Target, the ribonuclease P protein component from Neisseria (possibly one domain of it): MQVLQSDINPYGHARLGLVVGKKAAKRANERNYMKRVIREWFRCHKNELPPRDFVVRVKQRFDRSSFTEARRELAQLMLSQKS

Starting binder, an antibody Fv: VH: EVQLVQSGAEVKKPGASVKVSCKASGYNSLLYKTYWVRQAPGQGLEWIGEIMPGNGEANFNEKFKSRATLTVDTSTSTAYLELSSLRSEDTAVYYCARKNGYYYWGQGTLVTVSS VL: DIQMTQSPSSLSASVGDRVTITCKASQNIGYALAWFQQKPGKAPKGLIYSADLLKSGVPSRFSGSGSGTDFTLTISSLQPEDFATYYCQQRFNNRRTFGQGTKVEIK

Structure prediction before any mutation:
């Protein structure tokens, strides 16, 4: 996954955008699963995020068998911040 | 490197107010919430509240909501906790923290409330 | 409110022991759990975030596990510097509830 962040937004809270295209997965149900996983993560962790707009781009398909790895990667990209 | 430096120890009488400062250095303090936590002698950690710098939005533990005020002075990179109507039960070390408390904590400020 | 219950309240262990501390949430919090270490007279220090991710610089003998309501902090081989009090904290909502703490003492 790739995460892009805006500058501080004027809204005072984190906002989420998703990019899950056919390059990541051709089937709609596979894309919808990945979107659902990322949205649920964001709902549970948004209060830990700075007031920026976050765009999460899925480069490779993940599924139920790789869920744990995908969740850990997302958490590191979104929450682990140097300085 | 970020450091959080808190104001010195305070001795107060019941019914008074206290204002604890937490100054950040070395990093853009406008980016992250400031968290406030206290610890009474021999007790565990108790979350008081948090404040978002840019917009001043604060969230509180209901226990403190009526007596606590959180502010940020962005020009000095300093956050403040004010606690009013002090009681002896408010005797504690008060800490500030940033980046969800994972990385940066102040040294603590002892507030003693005694008659 | 989300209540966090730690177990045990205290324990005694020897250097080299495997130590396990548990934390139970009153509702499903997903992976929104952190672990903190505090030594006497010092500010708390973050160890683990998102249930199982070690903060940079934390020794690999520390590990976290669990999701939902049941979480565990494990120290695989206790060292002299690990005698401290450990706290879990839920981060699911904006109320940041701590567990009551677990004191790890030298046997």
């Amino acid at each position: 996954m790739q995460v892009l962040q805006s500058d501080i937004n004027p809204y005072g809270h984190a906002r989420l955008g998703l990019v899950v295209g056919k390059k990541a997965a051709k089937r709609a149900n596979e894309r919808n699963y990945m979107k659902r996983v990322i949205r649920e993560w964001f709902r549970c962790h948004k209060n830990e995020l700075p007031p920026r707009d976050f765009v999460v781009r899925v480069k490779q398909r993940f599924d139920r068998s790789s869920f744990t790895e995908a969740r850990r990667e997302l958490a590191q990209l979104m929450l682990s911040q140097k300085s | 490197e970020v450091q959080l430096v808190q104001s010195g120890a305070e001795v107060k009488k019941p019914g008074a107010s206290v204002k604890v400062s937490c100054k950040a250095s070395g990093y853009n303090s406008l980016l992250y919430k400031t968290y406030w936590v206290r610890q009474a002698p021999g007790q565990g950690l108790e979350w008081i509240g948090e404040i978002m710098p840019g917009n001043g939005e604060a969230n509180f533990n209901e226990k403190f909501k009526s007596r606590a005020t959180l502010t940020v002075d962005t020009s000095t990179s300093t956050a403040y906790l004010e606690l009013s109507s002090l009681r002896s039960e408010d005797t504690a070390v008060y800490y500030c923290a940033r980046k969800n408390g994972y990385y940066y904590w102040g040294q603590g400020t002892l507030v003693t409330v005694s008659s | 409110d989300i209540q966090m219950t730690q177990s045990p309240s205290s324990l005694s262990a020897s250097v080299g022991d495997r130590v396990t501390i548990t934390c139970k949430a009153s509702q499903n919090i997903g992976y929104a759990l952190a672990w903190f270490q505090q030594k006497p007279g010092k500010a708390p220090k973050g160890l683990i975030y998102s249930a199982d991710l070690l903060k940079s610089g934390v020794p690999s003998r520390f590990s976290g596990s669990g999701s939902g309501t049941d979480f565990t902090l494990t120290i695989s081989s206790l060292q002299p510097e690990d005698f401290a009090t450990y706290y879990c904290q839920q981060r699911f909502n904006n109320r940041r509830t701590f567990g009551q703490g677990t004191k790890v003492e030298i046997k």

The site spans two helical stretches of the target, R43 to E48 and F67 to S80, and nearby loop residues such as I8, G12 and P51. Binder residues are marked VH or VL and numbered sequentially along each chain; unmarked residues are the target's. All structures and changes in binding here are computed, not measured.

## Mutant 1

Before we order VL S50R + VL R91I + VL F92M, is it predicted to hurt binding?

Result: Yes, binding suffers badly. In the starting design, VL S50 hydrogen-bonds to R71, VL R91 forms a salt bridge with E48, and VL F92 rests against C44. The mutant cannot be placed reliably on the target, and no single mutation can be blamed.

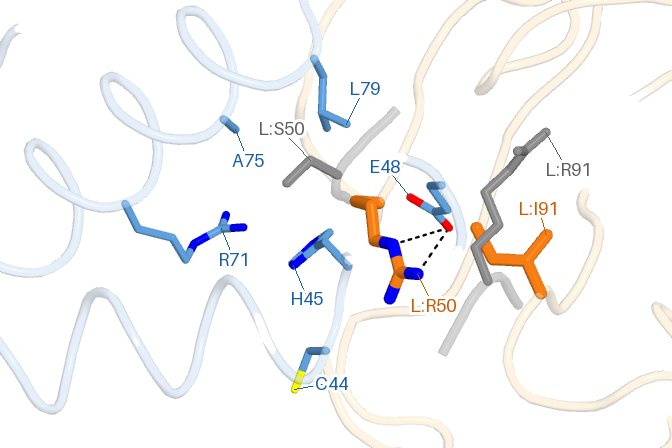
VL S50R + VL R91I near E48 and R71, with old side chains gray, new ones orange and target residues blue. The close-ups each come from a single predicted structure, whose polar contacts are dashed; the description keeps to bonds found in a majority of the models.

## Mutant 2

Predicted gain, loss or no change from VH L30I + VL Y31I?

Result: A large loss. VH L30 only grazes I8, whereas VL Y31 lies against F67 and R71. Losing that broad aromatic face is a plausible cause, but the mutant's position is too uncertain to tell.

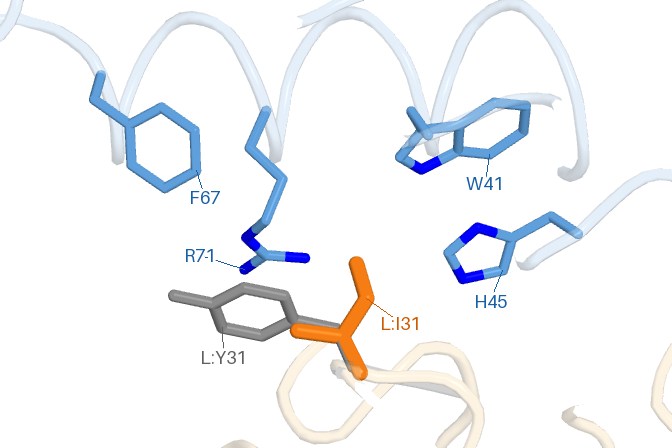
VL Y31I near F67 and R71, overlaid on the earlier design's pose.

## Mutant 3

Would VH N55S + VL D52S + VL L53Q disrupt modelled binding?

Result: Yes, severely. VH N55 merely brushes G12, but VL D52 pairs with both R71 and R72, and VL L53 nestles against R72, A75 and Q76. No dependable complex emerges; removing the negative charge and its hydrophobic neighbour may undo the hold on this helix.

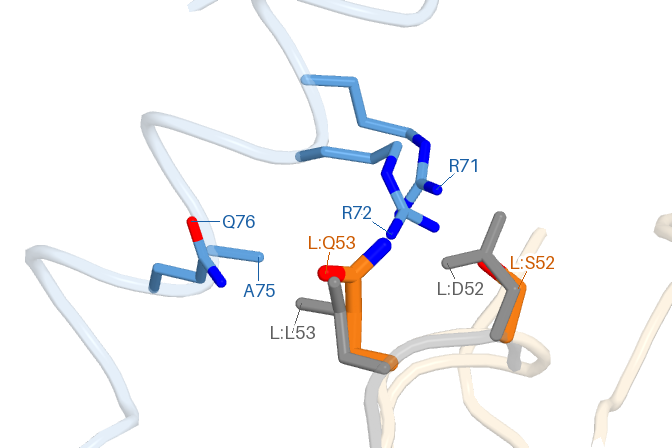
VL D52S + VL L53Q near R71, R72, A75 and Q76, overlaid on the earlier design's pose.

## Mutant 4

May I ask whether VH N100G is bad news for predicted binding?

Result: Yes, very bad news. VH N100 sits against E48 and hydrogen-bonds to its backbone. Glycine removes the side chain and adds flexibility, and the mutant has no convincing placement. This design probably depends on that contact.

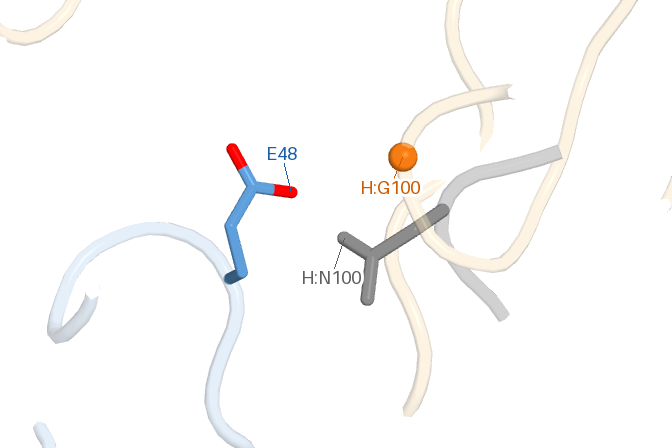
VH N100G beside E48.

## Mutant 5

Before we order VH K33E + VH Y103K + VL S50L, should we expect it to hurt binding?

Result: Yes, greatly. VH K33 lightly touches N47, VH Y103 skims S80 and Q81, and VL S50 hydrogen-bonds to R71. Either the altered charges or the leucine replacing a small polar residue could be responsible; there is no trustworthy structure to decide.

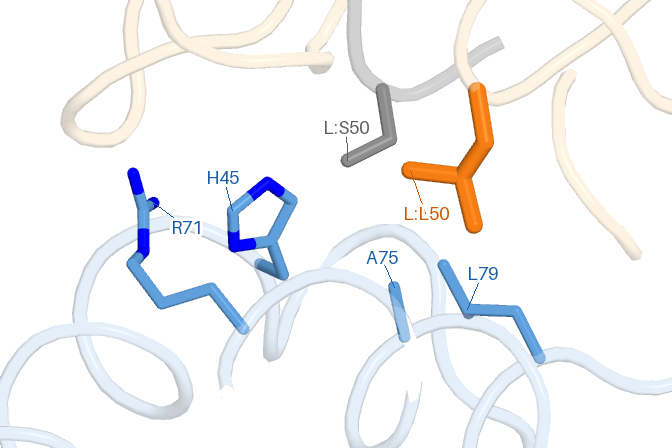
VL S50L among H45, R71, A75 and L79.

## Mutant 6

Gain, loss or no change in computed binding from VH Y102D + VL F92Y + VL R96Y?

Result: Gain. VL Y92 keeps a ring against C44 and adds hydrogen bonds to R43 and, through backbone, N47. VL Y96 preserves the arginine's bond to the N47 backbone. Meanwhile, VH D102 lacks the tyrosine's bond to E48, and VH N100 also releases E48. The new bonds may outweigh these losses, though no mutation is tested alone. All three enter the best design so far.

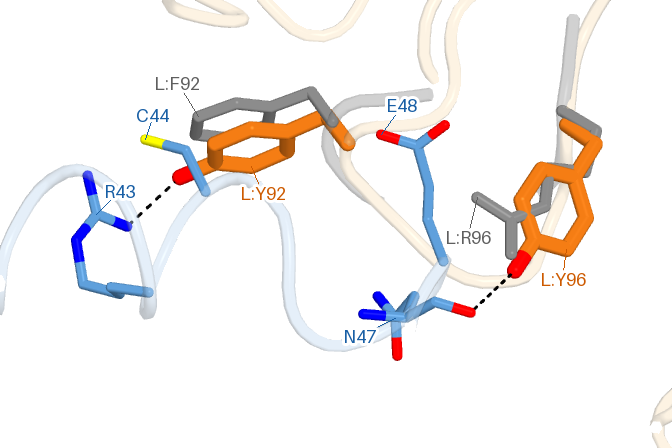
VL F92Y + VL R96Y with R43, C44, N47 and E48.

## Mutant 7

Would VH N55K + VL S50D + VL N93Y be expected to disrupt binding?

Result: Yes, binding is disrupted. VL D50 gains a salt bridge to R71, a hydrogen bond to H45 and contact with A75, but VL Y92 loses its backbone bond with N47. VH K55 makes no lasting contact, and VL Y93 only grazes N47. Attractive local contacts do not guarantee a better design.

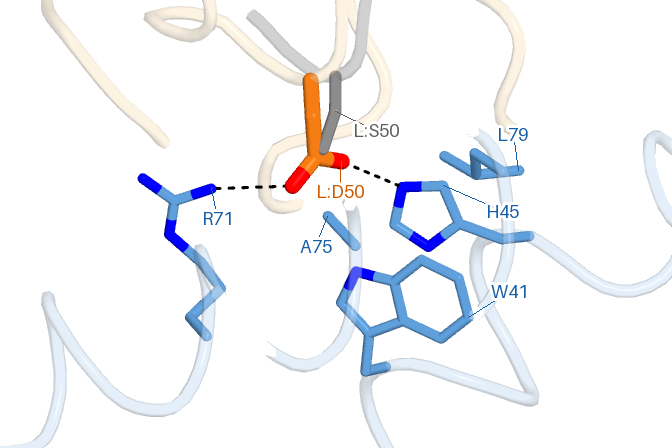
VL S50D with H45, R71 and A75.

## Mutant 8

Is VH N55F + VL R91K bad news for modelled binding?

Result: Yes, very bad news. VH F55 settles against G12 and P51, while VL K91 still touches E48 but lacks arginine's salt bridge. These contacts do not reveal which mutation causes so large a drop.

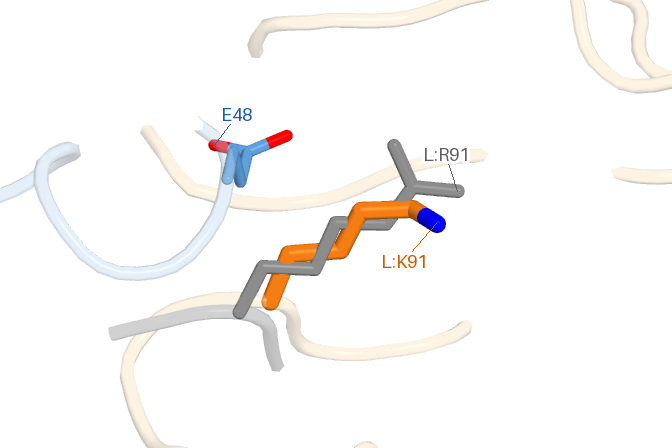
VL R91K beside E48.

## Mutant 9

Before VL A32P goes on the order sheet, does it hurt predicted binding?

Result: No, it helps. Alanine hardly reaches C44 and H45, whereas proline fits against both, probably filling space and perhaps steadying CDR-L1. VL S50 also shifts a hydrogen bond from R71 to H45. The proline joins the best design so far.

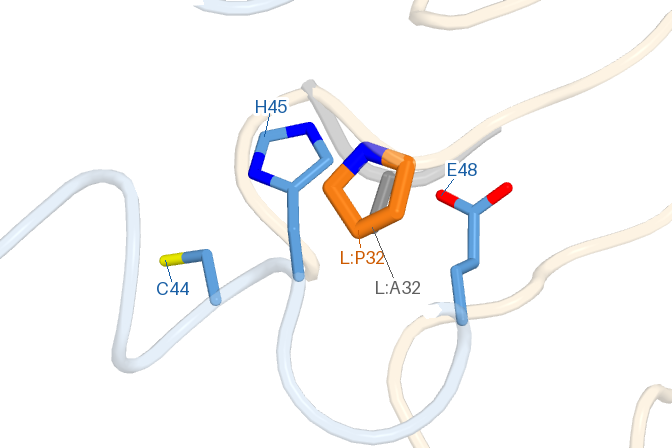
VL A32P with C44, H45 and E48.

## Mutant 10

Predicted gain, loss or no change from VH N100G in this background?

Result: Essentially no change, and the mutation is not kept. VH N100 now only skims K82 and S83, and glycine scarcely reaches E48. The hydrogen bond to E48 disappeared in mutant 6, which likely explains the contrast with mutant 4.

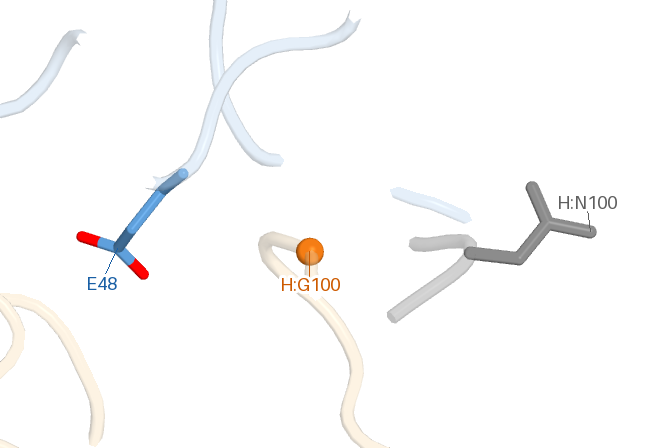
VH N100G near E48, with the earlier binder overlaid on the new pose.

## Mutant 11

Would VL N93Y alone disrupt computed binding?

Result: Yes, binding weakens. Asparagine and tyrosine both just brush N47, so the contacts offer no explanation. This mutation may also have contributed to the loss in mutant 7.

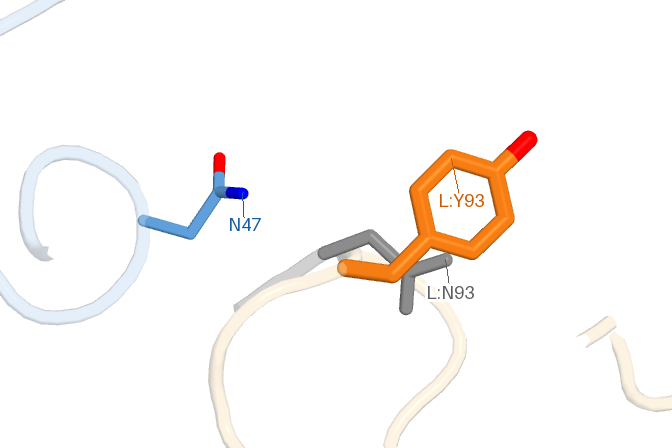
VL N93Y beside N47.

## Mutant 12

May I ask whether VL L53Y is expected to be bad news for binding?

Result: Yes, it is bad news. Tyrosine keeps A75 and Q76 but trades R72 for L79. VL Y49 loses its own contact with L79, and backbone hydrogen bonds vanish between VL S50 and R71 and between VL D52 and R72. The larger ring seems to unseat its neighbours.

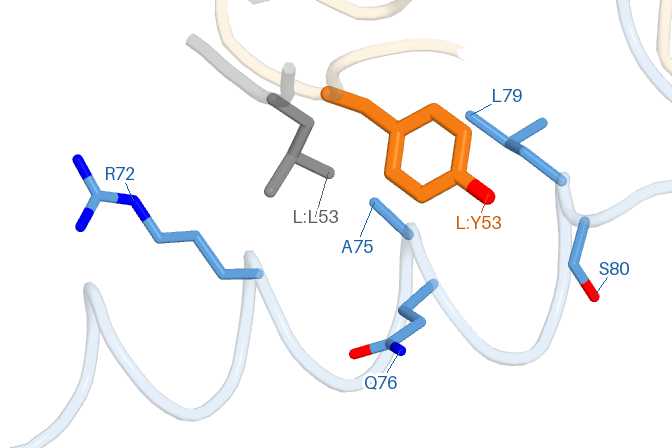
VL L53Y with R72, A75, Q76 and L79.

## Mutant 13

Before we order VL R91V + VL N93D, is it predicted to hurt binding?

Result: No, it helps. VL V91 stays against E48 without a salt bridge, so that bridge appears dispensable here, and its loss alone is unlikely to explain mutant 8. VL D93 only grazes N47, and VL S50 regains its bond to R71. A more negative binder may suit this arginine-rich site, though the two effects cannot be separated. Both mutations enter the best design so far.

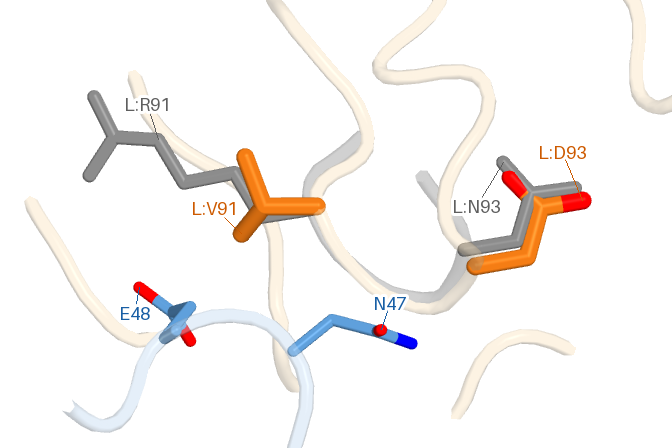
VL R91V + VL N93D with N47 and E48.

## Mutant 14

Gain, loss or no change in modelled binding from VH M52R?

Result: Loss. Methionine hardly touches G12, while arginine leans on P51. However, VH P53 loses I8 and P51, and VH K33 loses its hydrogen bond to the L49 backbone. The long, charged side chain apparently displaces more useful contacts.

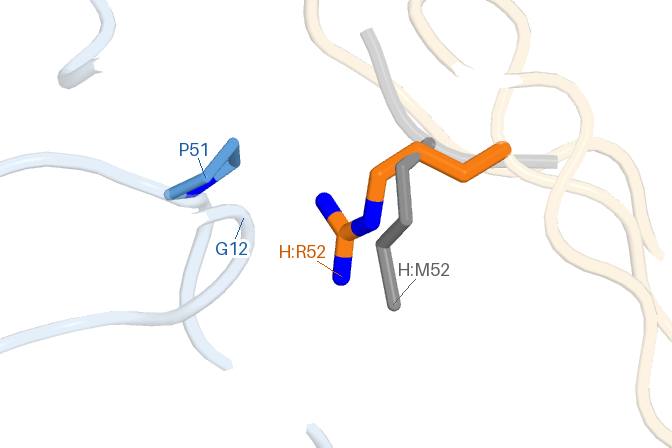
VH M52R with G12 and P51.

## Mutant 15

Would VH M52R + VH E57A + VH N100G disrupt predicted binding?

Result: Yes, binding is disrupted. VH R52 now hydrogen-bonds to the G12 backbone, but VH K33 loses the N47 and L49 backbones, and VH P53 leaves I8. The other two positions make little or no contact before or after, so the arginine is again the likely cause.

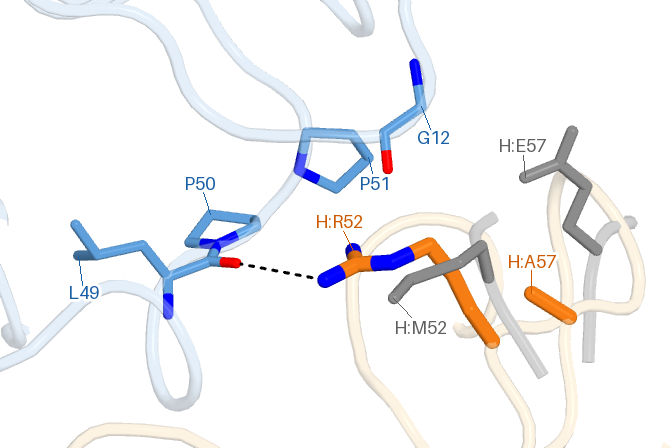
VH M52R + VH E57A with G12, L49, P50 and P51.

## Mutant 16

Is VH A58T bad news for computed binding?

Result: No, neither good nor bad. Neither alanine nor threonine keeps in contact with the target, which probably explains the indifference. The mutation is not kept.

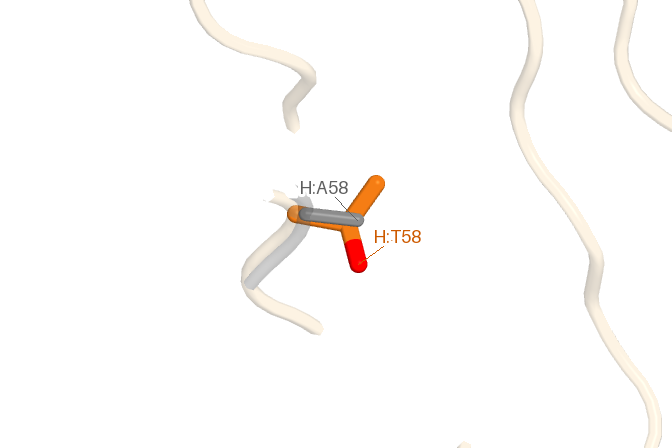
VH A58T, with no target residue near enough to show.

## What the target wants

The best design overall is mutant 13, carrying VH Y102D + VL A32P + VL R91V + VL F92Y + VL N93D + VL R96Y. It is predicted to bind far better than the start, and its interface is modelled with confidence.

Final sequence: VH: EVQLVQSGAEVKKPGASVKVSCKASGYNSLLYKTYWVRQAPGQGLEWIGEIMPGNGEANFNEKFKSRATLTVDTSTSTAYLELSSLRSEDTAVYYCARKNGDYYWGQGTLVTVSS VL: DIQMTQSPSSLSASVGDRVTITCKASQNIGYPLAWFQQKPGKAPKGLIYSADLLKSGVPSRFSGSGSGTDFTLTISSLQPEDFATYYCQQVYDNRYTFGQGTKVEIK

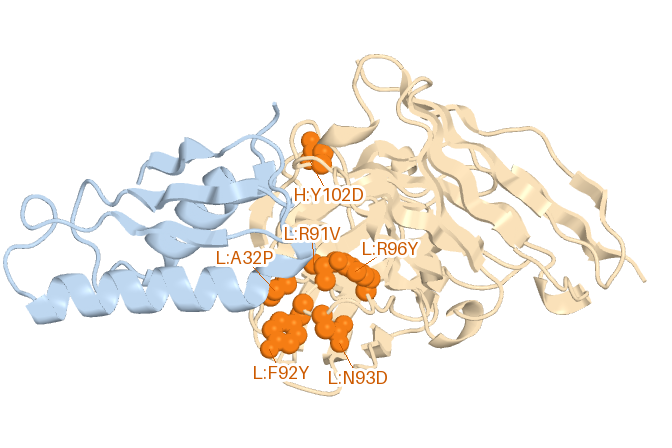
The final complex, with the target pale blue, the binder pale orange and side chains changed from the start as orange spheres.

Along the helix bearing R71, the predictions favor the original residues: aromatic VL Y31 and small, polar VL S50 against R71, acidic VL D52 pairing with R71 and R72, and a leucine at VL 53 that leaves VL Y49 on L79.

From R43 to E48, they favor close packing and hydrogen bonds. Proline at VL 32 is the only gain shown in isolation. Valine at VL 91 and tyrosines at VL 92 and VL 96 are supported as parts of combinations. On the VH side, they favor keeping two lysines, VH K99 for E48 and VH K33 for the N47 and L49 backbones, with VH P53 against I8 and P51.

The predictions argue against tyrosine at VL 53 or VL 93, arginine at VH 52, and the pair VH N55F + VL R91K. They also discourage glycine at VH 100 while the asparagine there holds E48. Judge each new contact together with what its neighbours lose.